# Reading the interface between a minibinder and a flavodoxin domain

The starting design is a 71-residue minibinder with three helices. Its target is a flavodoxin domain-containing protein from Eubacteriales.

Target sequence: MEKTLVIYKSNTGFAEKYAKWLSEELNCDLLNYENRNTINWSDYEAVIYGGGIYAGSINGIDWLKSKLPELKNKKVVVYATGAMPADAPETKEAMEKNFTEAEAAQVKSFFLHSGLCYEKMAFKHKLMMKMFCKMLKTKNPQTYQILRLSFDHTSKEALKPLLAYINGNEQRG

Starting binder sequence: DEDDFDDFDSIIFNYMGKFMDENNYTADSLFDEFSDDEDGPDRDRDEIRDLLEDIFDEVRRYYRRSQRRRR

Here is the predicted structure of the unmutated complex.
């Protein structure tokens, strides 16, 4: 019986997509964040929490932080999804702001590249992206080409370091 | 935290904010550029301007918040 729990907080689907792949690979329990109050922590030896980056931090991360005292003897992994590349300064900055030093000693973090889905965006956000792409078209054509259309850069390959950590293996990739 | 931006939100917002500051954009200059190249439905031009102003302010707020948390 699998002793890992994957919890995800996702509205547009990318963090959920990674959570489903993790659940399949680990043959483990999968839970939407909205059902987070049903968890019995004693059932699990590892916990994976995933969400998109919002306002400089991972969605719902304060709830997970409040549970860390109950998770001291367990593996705790967090992943964040975002549309910009992993090496973008903005991505690095957002990944650095989630945890204190004490919390970071307990939690292993991963960034997982995701995408943009204009079809699922609210009108305000579609307008925001259209406006931004207009500015980029002349000022930064390379970034314009990246952002002008919906894209999905999720990949099972991106999960390999996380899976190696959960399984206790460390492999150079 | 009723809005869910999990797949593009604050990384994109921070990048937009930085880009807007470095290029001295204002809400009005964005609206003028947007209007000139896009002749979509003409309904509620003032409403579109109001939305763009709200978006501009929201993006700037998130970017400035992220800069203040760097330390």
């Amino acid at each position: 019986m699998e002793k890992t729990l994957v919890i995800y907080k996702s509205n547009t689907g990318f963090a959920e997509k990674y959570a489903k792949w993790l659940s399949e690979e680990l043959n483990c329990d999968l839970l939407n964040y909205e059902n987070r109050n049903t968890i019995n922590w004693s059932d699990y030896e590892a916990v994976i929490y995933g969400g998109g980056i919002y306002a400089g931090s991972i969605n719902g991360i304060d709830w997970l932080k409040s549970k860390l005292p109950e998770l001291k003897n367990k593996k705790v992994v967090v992943y964040a999804t975002g549309a910009m590349p992993a090496d973008a300064p903005e991505t690095k900055e957002a990944m650095e702001k989630n945890f204190t030093e004490a919390e970071a000693a307990q939690v292993k973090s991963f960034f997982l590249h995701s995408g943009l889905c204009y079809e699922k965006m609210a009108f305000k956000h579609k307008l925001m992206m259209k406006m931004f792409c207009k500015m980029l078209k002349t000022k930064n054509p390379q970034t314009y080409q990246i952002l002008r259309l919906s894209f999905d850069h999720t990949s099972k390959e991106a999960l390999k370091p996380l899976l190696a950590y959960i399984n206790g293996n460390e492999q150079r990739g | 935290d009723e809005d869910d931006f999990d797949d593009f939100d604050s990384i994109i917002f921070n990048y937009m904010g930085k880009f807007m500051d470095e290029n001295n954009y204002t809400a009005d200059s964005l609206f003028d550029e947007f209007s000139d190249d896009e002749d979509g439905p003409d309904r509620d031009r003032d409403e579109i301007r109001d939305l763009l102003e709200d978006i501009f302010d929201e993006v700037r707020r998130y970017y400035r918040r992220s800069q203040r948390r760097r330390r």

All three binder helices lie against a largely hydrophobic helical stretch of the target that includes F123, L127, M128, M131, F132 and M135. The binder's N-terminal loop and first helix also reach target Y54, M84 and E90.

Every structure here is modelled, and every effect on binding comes from calculation rather than experiment. Each trial adds mutations to the working design, meaning the best one so far, and is compared with it.

## The rim and the helical face

Trial 1, D4G+E58M, leaves predicted binding unchanged. Binder D4 has no steady contact in the N-terminal loop, and glycine only grazes target H125. In helix 3, methionine gives up the salt bridge from binder E58 to target K124, which suggests that this ion pair is dispensable. The starting design stays.

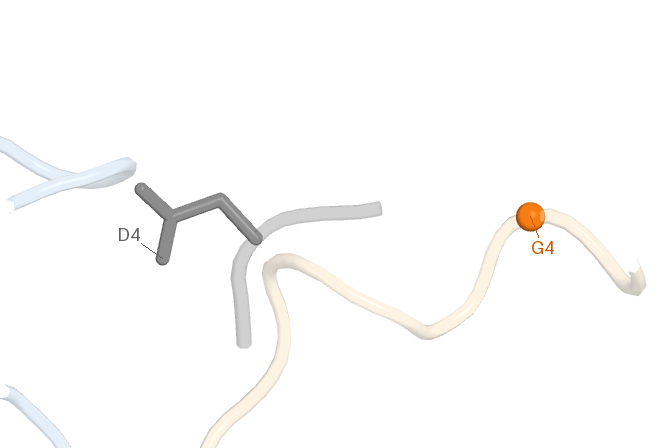
D4G, with the old binder laid onto the new pose and no target residue near enough to draw; close-ups show old side chains in gray, new ones in orange and target residues in blue. Dashes in these pictures mark polar contacts in a single prediction; a bond that most other predictions lack is treated as absent in the text.

In trial 2, F34E+R69H is predicted to be harmless. Binder F34, in helix 2, packs against target L127, K130 and M131, whereas glutamate keeps only K130. An acid beside that lysine may offset the lost hydrophobic contact. Binder position 69 makes no steady contact either way. Neither mutation is kept.

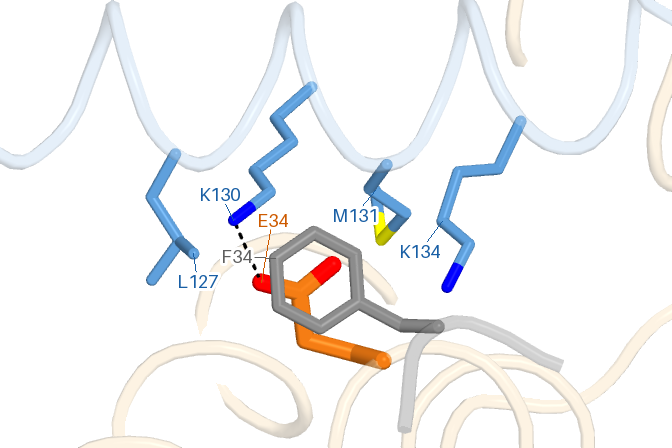
F34E beside target L127, K130, M131 and K134.

With M16R+I48L+R69E in trial 3, predicted binding is far weaker. The complex can no longer be modelled with confidence, so only the old contacts offer clues. Binder M16, in helix 1, lies on target M128 and F132, while binder I48, in helix 3, meets target F123. Burying arginine's charge is a plausible cause, though the other two mutations may contribute.

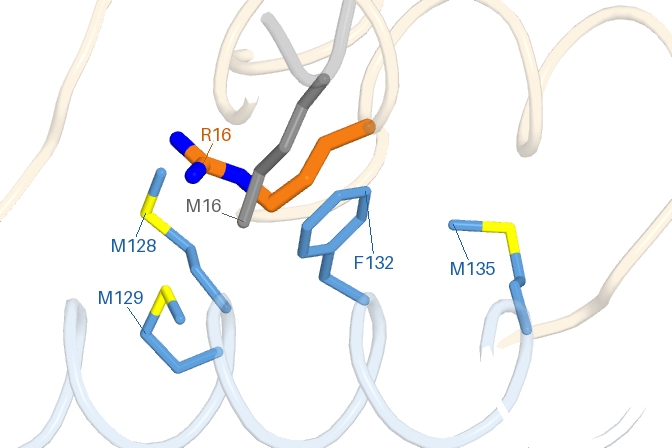
M16R with target M128, M129, F132 and M135.

Trial 4 makes F8W+N23Q, and predicted binding holds level. The binder's loop residue F8 sits among target L116, M121, H125, M128 and M129. The larger tryptophan retains just M121 and M129, while binder D39 gains a salt bridge to target K130 that may compensate. Binder Q23, like N23, only brushes target K139. The pair is set aside.

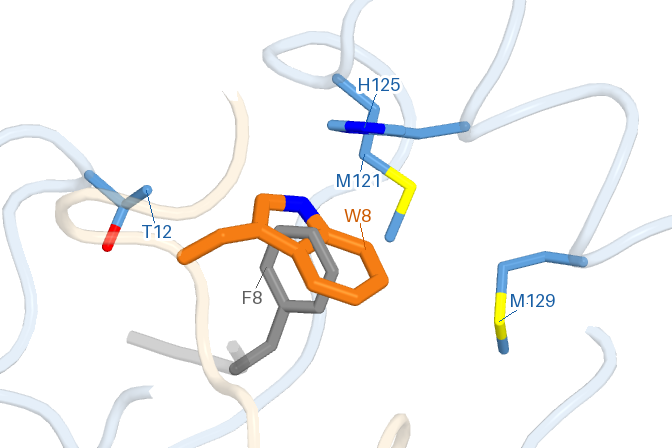
F8W with target T12, M121, H125 and M129, the old binder laid onto the new pose.

For F19V+Y62I, trial 5, predicted binding is unchanged. Binder F19, in helix 1, covers target F132, M135, L136 and K139, while valine hardly reaches F132. In helix 3, isoleucine replaces the hydrogen bond from binder Y62 to target Y54 with nonpolar packing. Either the ring at 19 contributes little or the second mutation offsets its loss. The starting design remains.

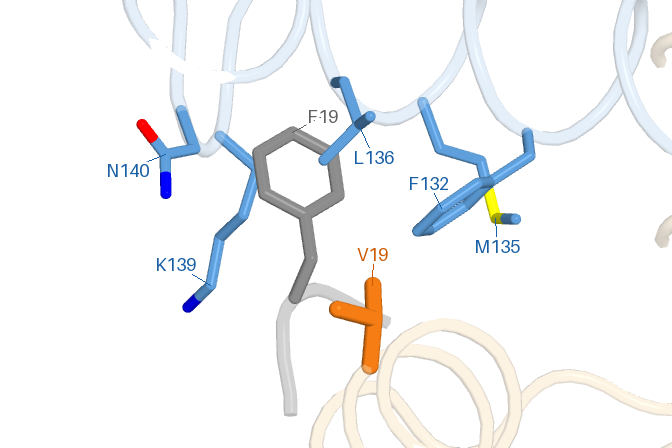
F19V facing target F132, M135, L136, K139 and N140.

## Helix 1 and its neighbors

Trial 6 introduces D7K+S10H, and predicted binding is stronger. Binder S10, at the start of helix 1, touches target Y54 and hydrogen-bonds to the backbone of A55 and G56. Histidine keeps the Y54 and A55 contacts and adds packing on target I53, plausibly because its ring offers more surface while remaining polar. Binder position 7 stays peripheral, though its charge reversal could also matter. This becomes the working design.

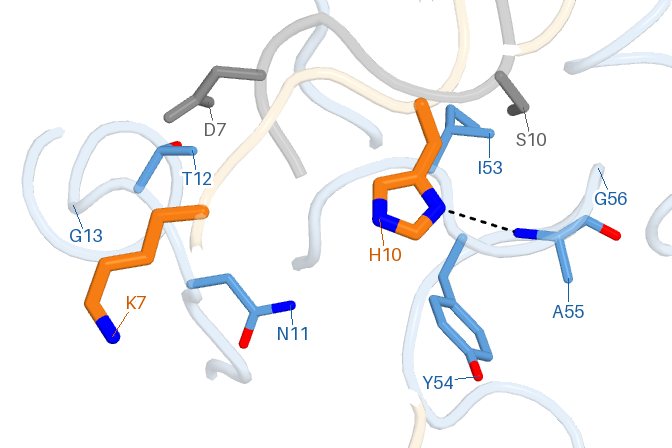
S10H and D7K near target N11, T12, I53, Y54, A55 and G56.

I12Y+M16L+L30F, in trial 7, is predicted to be harmful. In the working design, binder I12 nestles among target A83, M84, L116, M129 and L147. Tyrosine reaches only M129 and F132, suggesting that it is too bulky for this pocket. Binder L16 and F30 keep their predecessors' partners, so suspicion falls mainly on position 12. All three are dropped.

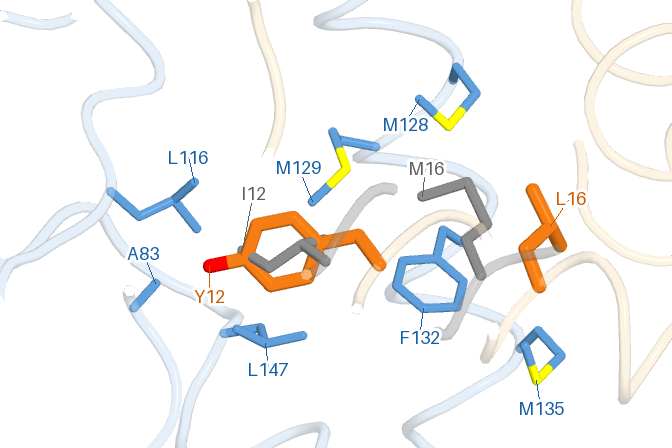
I12Y and M16L among target A83, L116, M128, M129, F132, M135 and L147.

Predicted binding improves in trial 8, with I11P+K18R. Binder P11 packs on target I53, M84 and E90 just as isoleucine does, and binder R18 preserves the salt bridge to target E90. These contacts do not explain the gain. Proline often suits a helix's first turn and may steady it, while binder F5 now packs on target K124, H125 and M128. Both mutations join the working design.

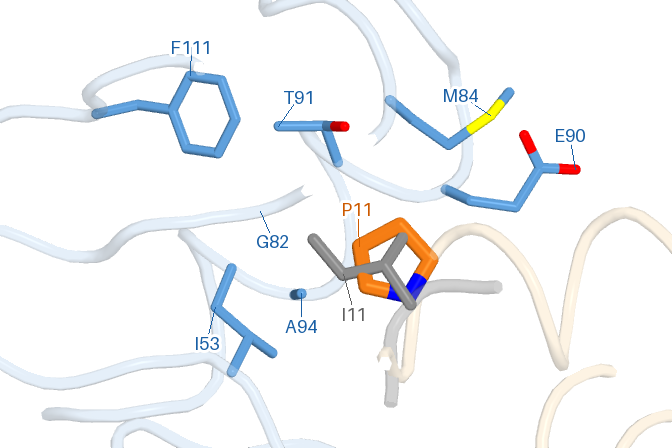
I11P with target I53, G82, M84, E90 and T91.

## Contacts along the target's methionine-rich helix

Trial 9 changes helix 3 with L51M+L52R+I55L, and predicted binding is greatly reduced. Binder M51 adds target K124 to its contacts with F123 and L127. Binder R52 still meets target L127 and M131, but brings a charge to a nonpolar surface. Binder L55 loses isoleucine's contacts with target M128 and M131. The charge, the poorer fit or both may be responsible, and the set is discarded.

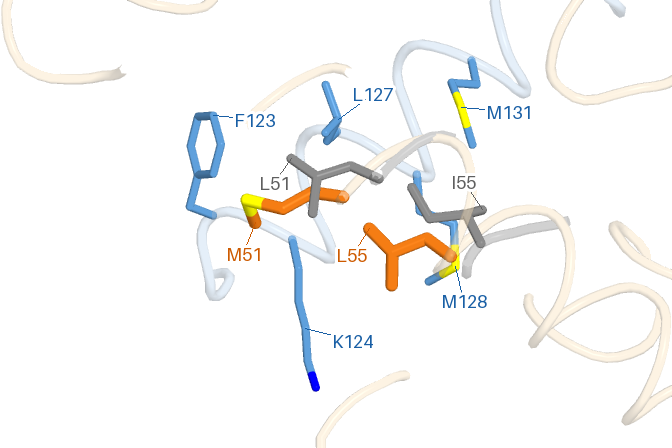
I55L and L51M against target F123, K124, L127, M128 and M131.

Trial 10, Y15L+F19W, gives weaker predicted binding. Binder Y15 spans target M84, E90 and F132, and the shorter leucine lets go of M84. Tryptophan at binder position 19 loses target L136 despite its size. Both helix 1 sites seem to fit less well, but their effects cannot be separated. Neither mutation is retained.

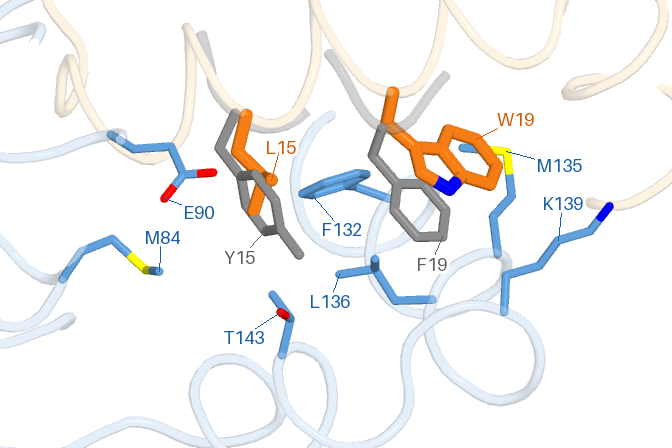
F19W and Y15L with target M84, E90, F132, M135, L136 and K139.

In trial 11, K7M+R18I+F19W is predicted to be very harmful. The binder shifts on the target. Its M7 picks up target M121, but isoleucine at 18 cannot form the salt bridge to target E90. Binder W19 now lies on target M131 and M135, away from F132, L136 and K139. Losing an ion pair while adding bulk may unseat helix 1. The working design stands.

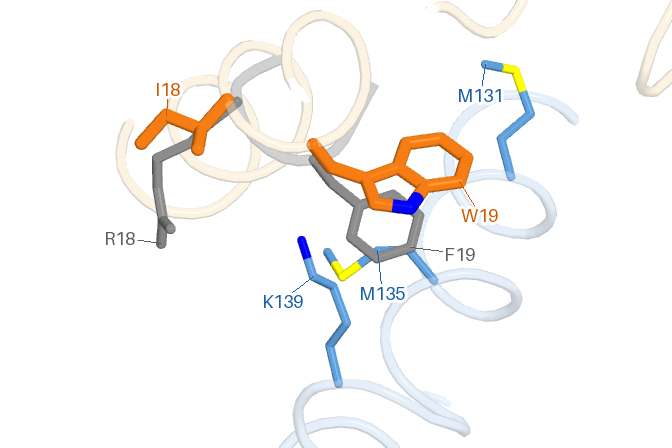
F19W and R18I with target M131, M135 and K139, the old binder laid onto the new pose.

F19V+F34M+L52M, in trial 12, is predicted to be helpful. Binder V19 keeps only target F132 and M135, yet binder I12 gains target F132 and binder M16 gains target M131. Binder M34 retains target K130, M131 and K134, and binder M52 retains target L127 and M131. A smaller residue and two flexible ones may let the helices settle closer. Valine brings no predicted gain alongside Y62I in trial 5, so it cannot take the credit alone. All three are carried forward.

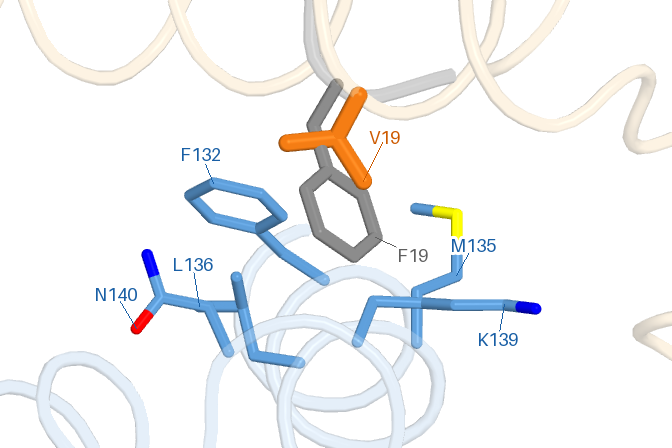
F19V near target F132, M135, L136, K139 and N140.

## The N-terminal loop and the start of helix 1

Trial 13 applies D4Q+P11T+G40N with no appreciable change in predicted binding. Binder T11 trades proline's packing on target I53 for hydrogen bonds to the backbone of target A83 and M84, perhaps an even exchange. Binder Q4 preserves a backbone hydrogen bond to target H125, which needs no particular side chain. Binder position 40 makes no steady contact before or after. The working design is left as it is.

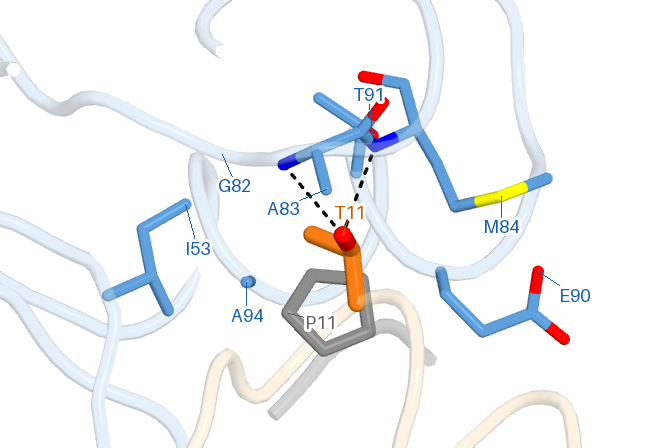
P11T beside target I53, A83, M84, E90 and T91.

Predicted binding is reduced by I12T+Y25W in trial 14. Binder I12 contacts target A83, M84, L116, M129 and F132, but threonine holds only M84. In the loop after helix 1, binder W25 keeps tyrosine's partners, target M135 and K139. The likelier problem is that threonine is too small and polar for the pocket. The pair is not adopted.

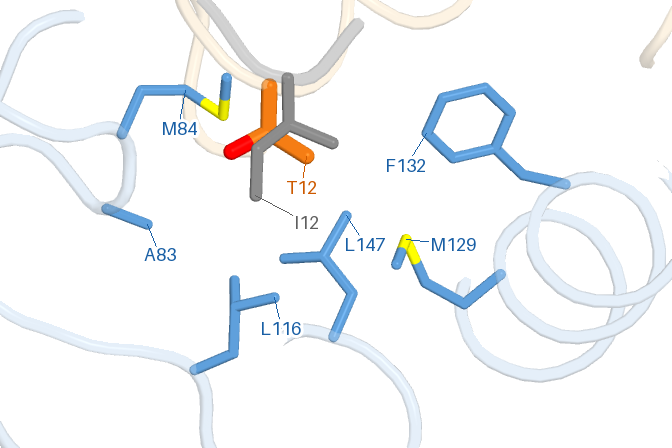
I12T among target A83, M84, L116, M129, F132 and L147.

With F8Y+D39E in trial 15, predicted binding is weaker. Binder F8 packs on target M121, H125, M128 and M129, while tyrosine retains only H125. Binder position 39 has no steady contact with either acid. Since the larger tryptophan is tolerated in trial 4, tyrosine's hydroxyl among the methionines seems a likelier cause than size. Both mutations are dropped.

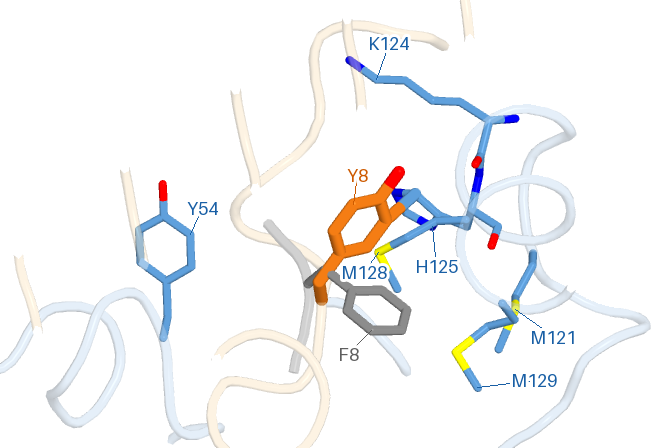
F8Y with target Y54, M121, H125, M128 and M129.

## The whole interface

The best design is the one from trial 12, carrying D7K+S10H+I11P+K18R+F19V+F34M+L52M. Its predicted binding is far stronger than the starting design's, and its interface is modelled with confidence.

Final binder sequence: DEDDFDKFDHPIFNYMGRVMDENNYTADSLFDEMSDDEDGPDRDRDEIRDLMEDIFDEVRRYYRRSQRRRR

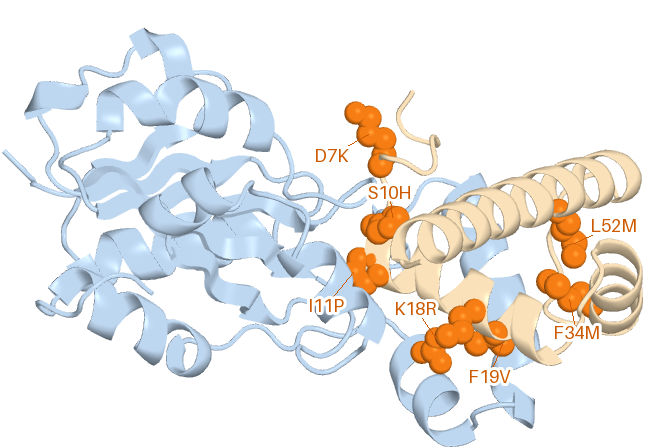
The whole final complex, with the target in pale blue, the binder in pale orange and side chains that differ from the start as orange spheres.

The predictions favor a well-fitted hydrophobic core, although the grouped mutations make each positional preference an inference. Binder F8 suits the target's M121, M128 and M129, and binder I12 fills the pocket by target M84 and L116. Binder Y15 spans target M84 and F132. Along the target's helical face, binder M16, V19, M34, M52 and I55 supply medium-sized nonpolar side chains.

Around this core, the predictions favor histidine at binder position 10 against target I53 and Y54, proline or threonine at 11, and a positive charge at 18 opposite target E90. Binder positions 4 and 58 appear more forgiving.

They argue against arginine at binder positions 16 or 52, tyrosine at 8, tyrosine or threonine at 12, and tryptophan at 19. In these models, the target favors side chains that match the shape of its hydrophobic surface, with charges kept at the rim.